# A nanobody against ferrous iron transport protein A

The target is ferrous iron transport protein A from Celerinatantimonas.

Target sequence: MTNQATQTGAPQTIKQMQLGNQAVIIKINGTFQQIQRIQMLGLRKGGHIKVVHGPGRRGAVVQSGGARIALGKEIIEQIEVTPINVQEDQTR

Starting nanobody, numbered sequentially along the chain: QVQLVETGGGLVQPGGSLRLSCTASGFTVRNNVMTWYRQAPGKQRELVAVILPRTNQTNYTDSVRGRFTISRDNTKNMVYLQMNSLKPEDTAVYYCNVVVSDSWGQGTQVTVSS

Predicted complex (target, then binder):
């Protein structure tokens, strides 16, 4: 069986992602100050992320561009994402 | 200036179909993540469908999967939502949006009723 290229596309948060999944950020919830903090970490609507640790009770670590960003348990519930189907891409 | 104009809503019987259109200006739909949301009375606006720019991958909320299809026409700078097998639970105002924008159009009302 090849890579699972299709994921069920229900809207979800980072907390609902699995290790190694990639997604696009579609909405960042929270107070203005919380949203600013998330943006200062380098996470913005339309940005791509990959989960590199977790998610779990203590949060998750995501990769965005060249940076790894540690996110707490509350923050991973506030960032809504849409999954990116990972095609079998042997050149990456 | 980002502008989004939704059209194509209306009254339809259960089991019927509608096609919603979204005319975009101030940006290109080709290069952006485009979405449809809906808001029923007394509820929060909820994501319905997403179309990604590069791969044209689409994603749907579970309640519409298999019934709704998002698509786009890059030459007309438009996004569509084909809605089949409509149910009363689909009654809402439907909005299109580009992920990077906080601006919303007025939406288009869809009412599914006997």
């Amino acid at each position: 069986m090849t890579n699972q290229a299709t994921q069920t596309g229900a809207p979800q948060t980072i907390k609902q992602m699995q290790l190694g999944n990639q997604a696009v950020i579609i909405k960042i919830n929270g107070t203005f100050q919380q949203i600013q903090r998330i943006q200062m970490l380098g996470l913005r609507k339309g940005g791509h992320i990959k989960v590199v640790h977790g998610p779990g009770r203590r949060g998750a670590v995501v990769q965005s561009g060249g940076a790894r960003i540690a996110l707490g348990k509350e923050i991973i519930e506030q960032i809504e994402v849409t999954p990116i189907n990972v095609q079998e891409d042997q050149t990456r | 200036q980002v502008q989004l104009v939704e059209t194509g809503g209306g009254l339809v019987q259960p089991g019927g179909s509608l096609r919603l259109s979204c005319t975009a200006s101030g940006f290109t739909v080709r290069n952006n993540v485009m979405t449809w949301y809906r808001q029923a009375p007394g509820k929060q606006r909820e994501l319905v469908a997403v179309i990604l720019p590069r791969t044209n991958q689409t994603n749907y909320t579970d309640s519409v999967r298999g019934r709704f299809t998002i698509s786009r026409d890059n030459t007309k700078n438009m996004v569509y939502l084909q809605m089949n097998s409509l149910k009363p639970e689909d009654t809402a105002v439907y909005y299109c949006n580009v992920v990077v924008s906080d601006s919303w159009g007025q939406g288009t009302q869809v009412t599914v009723s006997s």

All structures and outcomes here are computed predictions, and none has been tested experimentally.

## N59L

The starting nanobody is the first template, the best design so far against which a variant is judged. Its Asn59, in CDR2, hydrogen-bonds to the target's Thr82 and the backbone of Pro83. With leucine here, predicted binding is much weaker, and no reliable pose emerges. Leucine is similar in size but its side chain cannot hydrogen-bond, which probably explains the loss.

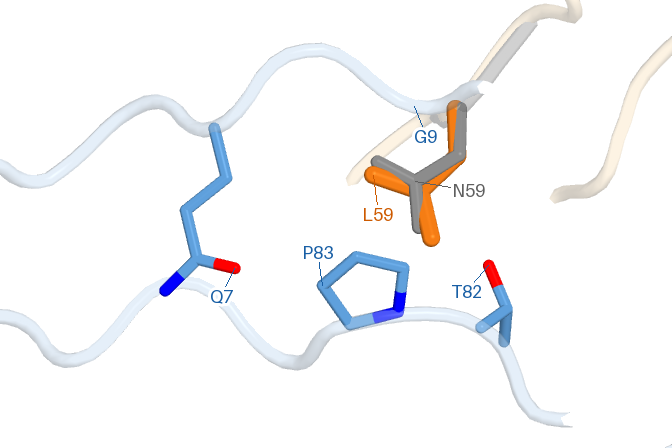
N59L overlaid on the template's pose, with the old side chain in gray, the new one in orange and the target's Gln7, Gly9, Thr82 and Pro83 in blue. Here and below, any dashes link polar atoms that lie close in one sampled model; the text counts only contacts that most of the models share.

## R30Y

Arg30, in the binder's CDR1, has no lasting contact with the target. Exchanging it for tyrosine is predicted to be harmful. The tyrosine finds no steady partner either, so the contacts leave this result unexplained.

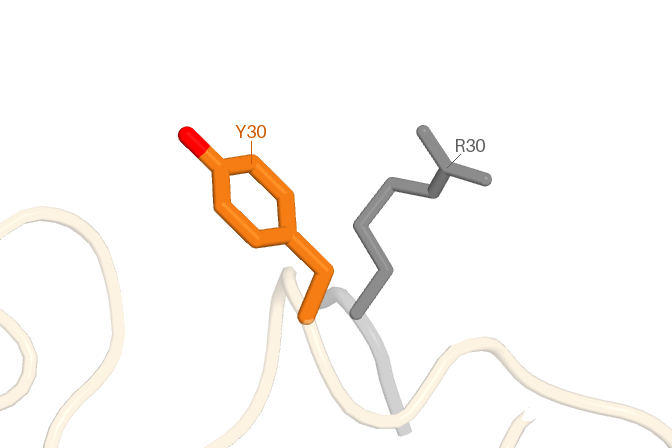
R30Y, with no target residue near enough to draw.

## S101G

In CDR3, Ser101 only grazes the target's Lys45. Removing its side chain is predicted to be harmless, though no improvement. Gly101 hydrogen-bonds to Lys45 through its backbone, and the serine hydroxyl seems dispensable. The template keeps serine.

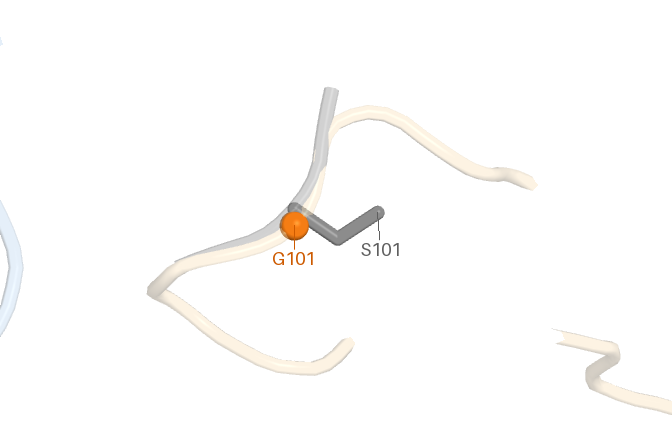
S101G, with no target residues drawn.

## L52V + N59S

Both mutations shorten CDR2 side chains: Leu52 rests against the target's Val24, while Asn59 bonds to Thr82 and the Pro83 backbone. This variant is more likely to bind, by the model, and becomes the template.

Val52 now lies against the target's Ile84. Ser59 keeps a hydrogen bond to Thr82, adds one to the Gly9 backbone and touches Pro11. Elsewhere, the binder's Val50 meets Ile26, and its Gln57 meets Thr8 while giving up a bond to the Pro83 backbone. The binder's Thr58 pairs backbone to backbone with Thr6. Smaller side chains may let CDR2 settle against the target's N-terminal segment, although neither mutation can be credited separately.

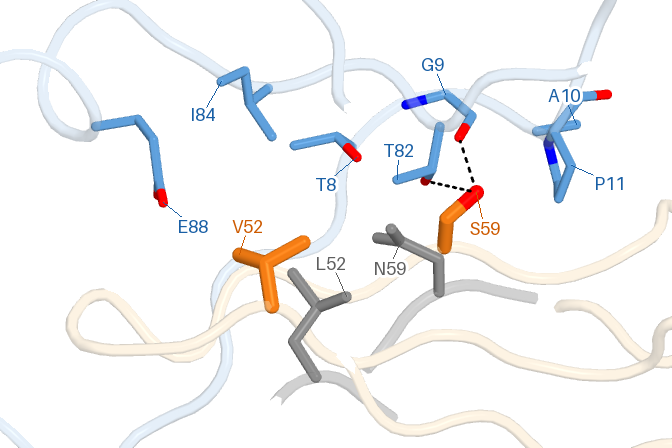
L52V + N59S among the target's Thr8, Gly9, Pro11, Thr82 and Ile84.

## N56G + D102I

The binder's Asn56 brushes Asn3 and Thr6 of the target, and Asp102 in CDR3 forms a salt bridge with Lys45. Replacing both makes binding far less likely, by the model, which cannot place the nanobody with confidence. Isoleucine offers no charge to match the lysine, and glycine may loosen CDR2. Either could be responsible.

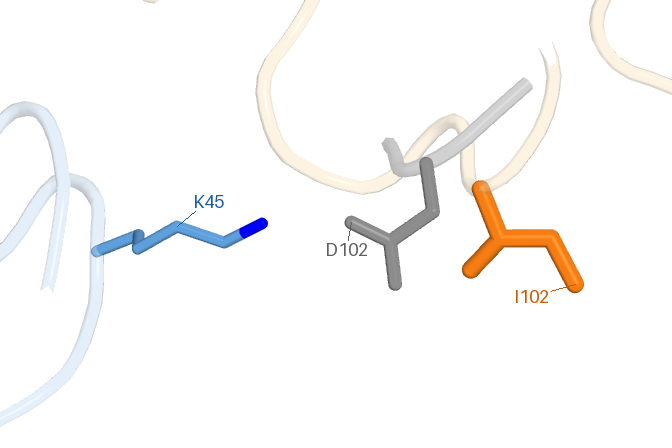
D102I overlaid on the template's pose, beside the target's Lys45.

## S59D

The template's Ser59 touches the target's Pro11 and hydrogen-bonds to Thr82 and the Gly9 backbone. Aspartate is expected to hurt badly, leaving no dependable pose. Asparagine, of nearly the same shape, was accommodated in the starting design. The likely trouble is therefore a partly buried charge that cannot donate a hydrogen bond.

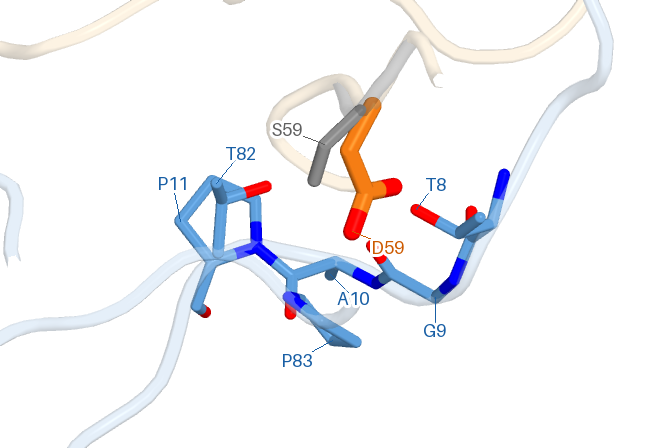
S59D overlaid on the template's pose, near the target's Gly9, Pro11, Thr82 and Pro83.

## S59I

The same serine, linking the target's Gly9 and Thr82, now becomes isoleucine. Predicted binding is far weaker, with no settled arrangement of the chains. Like leucine, isoleucine puts hydrocarbon among polar partners. Together, the variants at this position suggest a need for a compact, neutral hydrogen-bond donor.

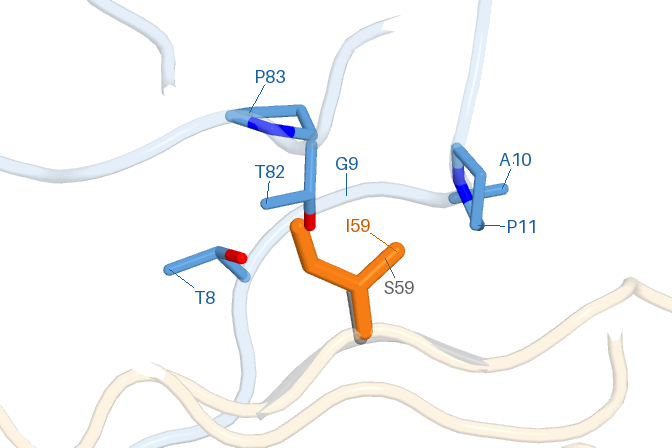
S59I overlaid on the template's pose, with the target's Gly9, Pro11 and Thr82 nearby.

## V52Q

The binder's Val52 makes a hydrophobic contact with the target's Ile84. Glutamine in its place is predicted to be very harmful, and the pose becomes uncertain. Both leucine and valine found aliphatic partners here, whereas a polar amide would probably shed water without gaining compensating bonds.

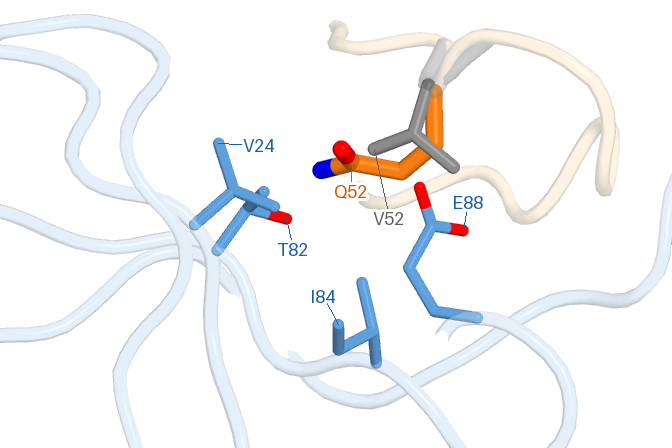
V52Q overlaid on the template's pose, near the target's Val24, Thr82, Ile84 and Glu88.

## T55L + V99F

Thr55 in CDR2 has no regular partner. Val99 in CDR3 sits against the target's Ile26 and Lys45, also bonding to the latter through its backbone. By the model, the double mutant is much less likely to bind, and it has no trustworthy pose. A phenyl ring may overcrowd the space valine fills, but this variant alone cannot separate the mutations.

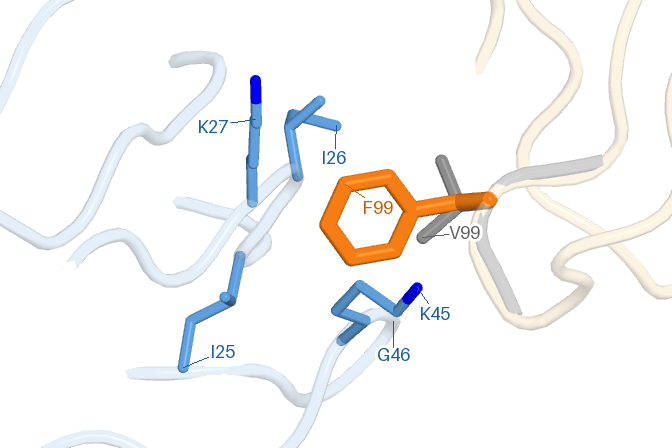
V99F overlaid on the template's pose, by the target's Ile25, Ile26, Lys45 and Gly46.

## T58K

The binder's Thr58 uses its main chain to hydrogen-bond with the target's Thr6 and Thr8. With lysine, predicted binding falls sharply and no convincing complex forms. Lysine has the same main-chain groups, so the contacts give no direct explanation. Possibly the β-branched threonine helps hold the backbone extended for pairing.

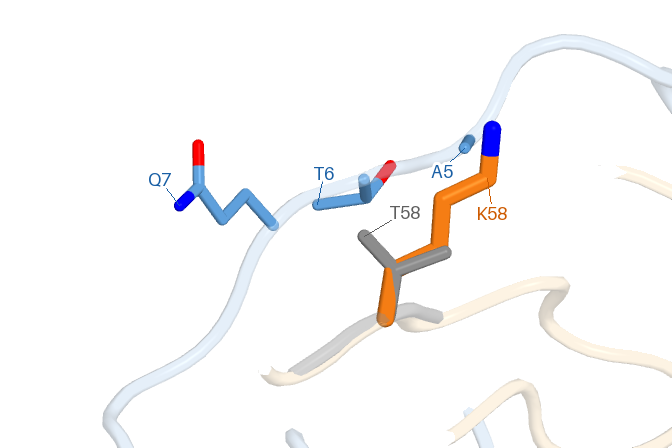
T58K overlaid on the template's pose, alongside the target's Ala5, Thr6 and Gln7.

## Q57D

Gln57 of the binder lies against the target's Thr8, Ile84 and Asn85, and hydrogen-bonds to the Asn85 backbone. The change to aspartate is expected to hurt greatly, and the model offers no firm placement. A shorter, charged side chain probably cannot reproduce glutamine's reach or its bonding.

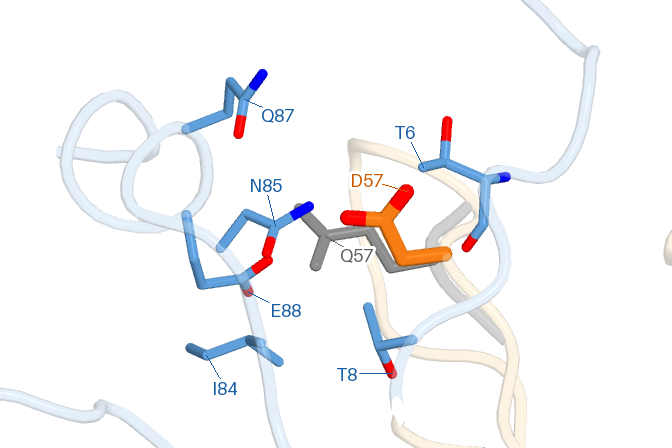
Q57D overlaid on the template's pose, among the target's Thr8, Ile84, Asn85 and Glu88.

## R54I + T58L

In CDR2, Arg54 makes only glancing contact with the target's Thr91, while Thr58 pairs with Thr6 and Thr8. Predicted binding is weaker with these mutations, so neither is kept.

Ile54 has no consistent contact. Leu58 preserves the backbone bonds and touches the target's Ala5, but the binder's Ser59 loses contact with Pro11. The pairing thus survives without threonine, though perhaps in a less favorable fit. The cost cannot be assigned to either mutation.

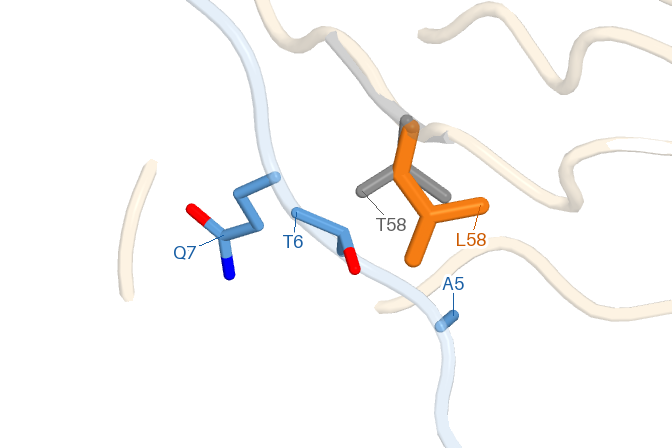
T58L next to the target's Ala5, Thr6 and Gln7.

## Q57F

Phenylalanine replaces the binder's glutamine that spans Thr8, Ile84 and Asn85 of the target. The mutation is predicted to be severely harmful, with no credible pose. The ring is bulky and cannot bond to the Asn85 backbone. Taken with the aspartate result, this suggests that the site prefers a long, flexible, neutral polar side chain.

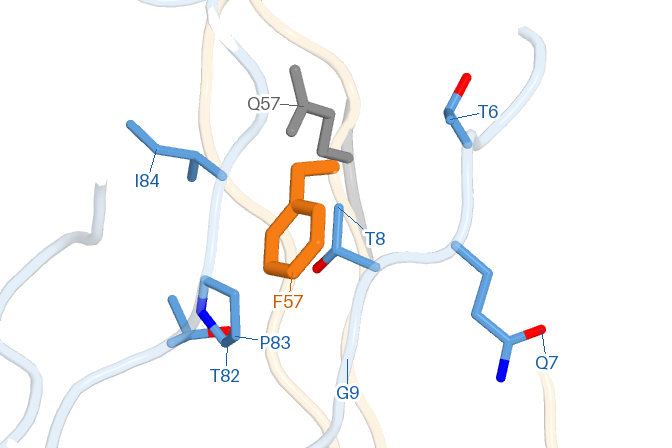
Q57F overlaid on the template's pose, near the target's Thr8, Thr82, Pro83 and Ile84.

## V50Y

Val50 in CDR2 nestles against the target's Ile26 and Thr82. Tyrosine makes the nanobody far less likely to bind, by the model, and its position on the target is unresolved. A large ring probably does not fit where CDR2 comes so close to the target's strands.

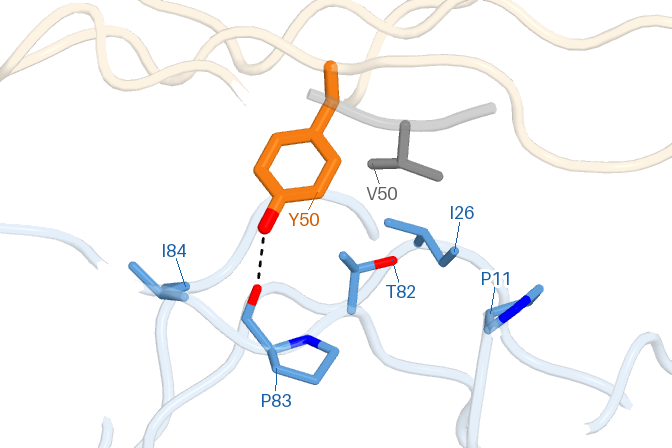
V50Y with the target's Pro11, Ile26, Thr82, Pro83 and Ile84.

## T55L

The binder's Thr55, which lacks a steady partner, is now changed to leucine on its own. This is predicted to be helpful, and the variant becomes the template.

Leu55 reaches the target's Ile84 and Val86, and the neighboring Asn56 gains contact with Ala5. The longer aliphatic chain likely covers hydrophobic surface that threonine left exposed. The result also points to V99F as the damaging mutation in the earlier pair.

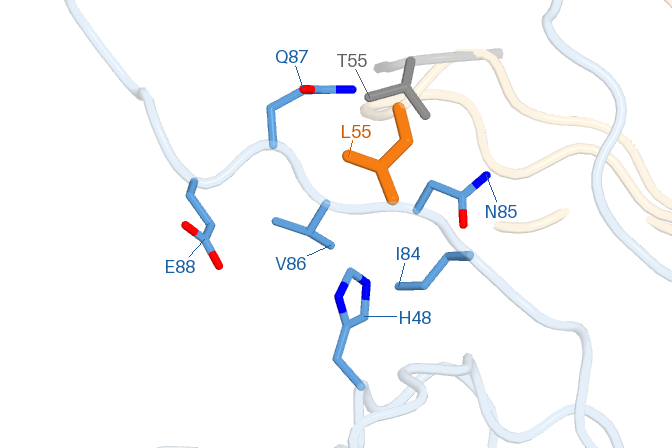
T55L near the target's Ile84, Asn85 and Val86.

## P53S

Pro53 lies within CDR2 but makes no sustained contact with the target. Predicted binding is stronger with serine, and this mutation is carried forward too.

Ser53 has no steady partner either. The binder's Val33 gains contact with the target's Val24, while its Arg65 loses a hydrogen bond to the Thr8 backbone and its Val99 loses the backbone bond to Lys45. The effect appears indirect: releasing proline's constraint may let the loop seat differently.

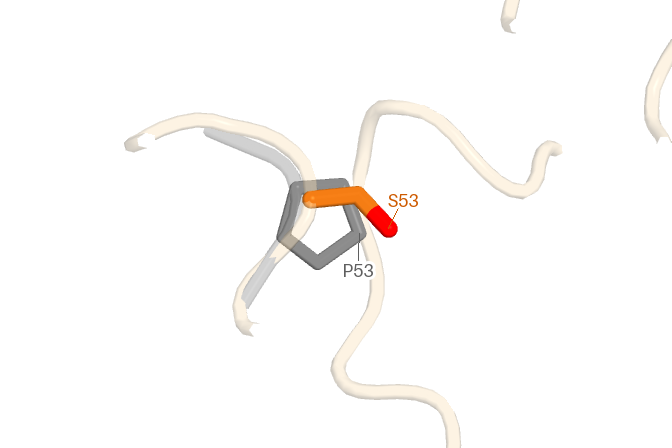
P53S, with no target residue within drawing range.

## V50I + L55F

Both mutations enlarge hydrophobic side chains on the binder. Val50 touches the target's Ile26 and Thr82, and Leu55 now rests on Ile84. Together the changes are expected to hurt, and the template stands.

Ile50 retains valine's partners and adds Pro11, while Phe55 leaves Ile84 for Val86. Crowding at position 50 or the lost Ile84 contact could account for the decline, and this variant does not distinguish them.

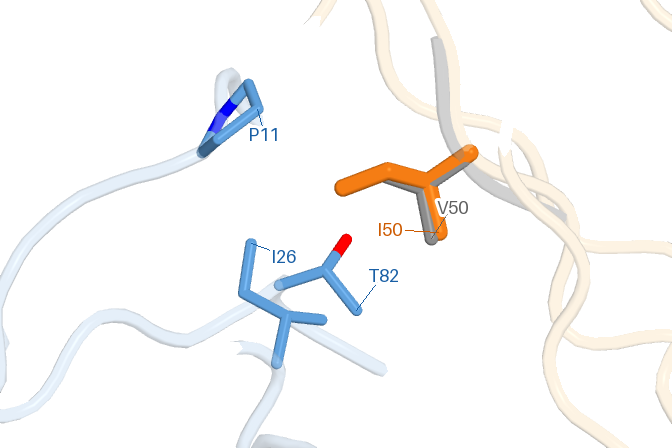
V50I beside the target's Pro11, Ile26 and Thr82.

## The final design

The best design carries L52V + P53S + T55L + N59S, all in CDR2. By the model, it is far more likely to bind than the starting nanobody, and its interface is predicted with confidence.

Final sequence: QVQLVETGGGLVQPGGSLRLSCTASGFTVRNNVMTWYRQAPGKQRELVAVIVSRLNQTSYTDSVRGRFTISRDNTKNMVYLQMNSLKPEDTAVYYCNVVVSDSWGQGTQVTVSS

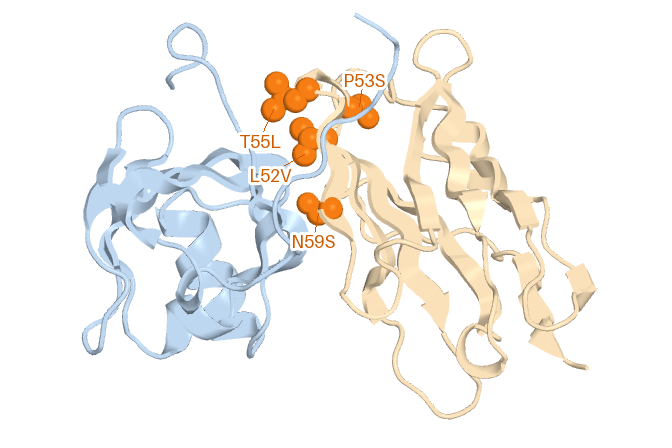
The final complex, with the target in pale blue, the binder in pale orange and the mutated side chains as orange spheres.

## What the target wants

The predictions favor a CDR2 that engages both the target's N-terminal segment and its Thr82–Asn85 stretch. The binder's Asn56 and Thr58 pair through their backbones with Thr6, and Thr58 also with Thr8, while framework residues Leu47 and Tyr60 touch Pro11 and Gln7. Threonine is the best-supported choice at 58, where lysine is strongly disfavored.

Neutral polar side chains bridge the two target segments. Position 59 favors a compact donor such as serine, which bonds to Thr8, Gly9 and Thr82; leucine, isoleucine and aspartate should be avoided. Position 57 favors glutamine, reaching the Asn85 backbone, over aspartate or phenylalanine.

The target's hydrophobic surface suits modest aliphatic groups: Val33 against Val24, Val50 and Val99 against Ile26, and Val52 and Leu55 against Ile84. The predictions discourage aromatic rings at 50 and probably 99, and a polar amide at 52. Asp102 seems worth keeping opposite the target's Lys45, although it was never changed alone. Away from direct contact, they favor serine over proline at 53 and arginine over tyrosine at 30.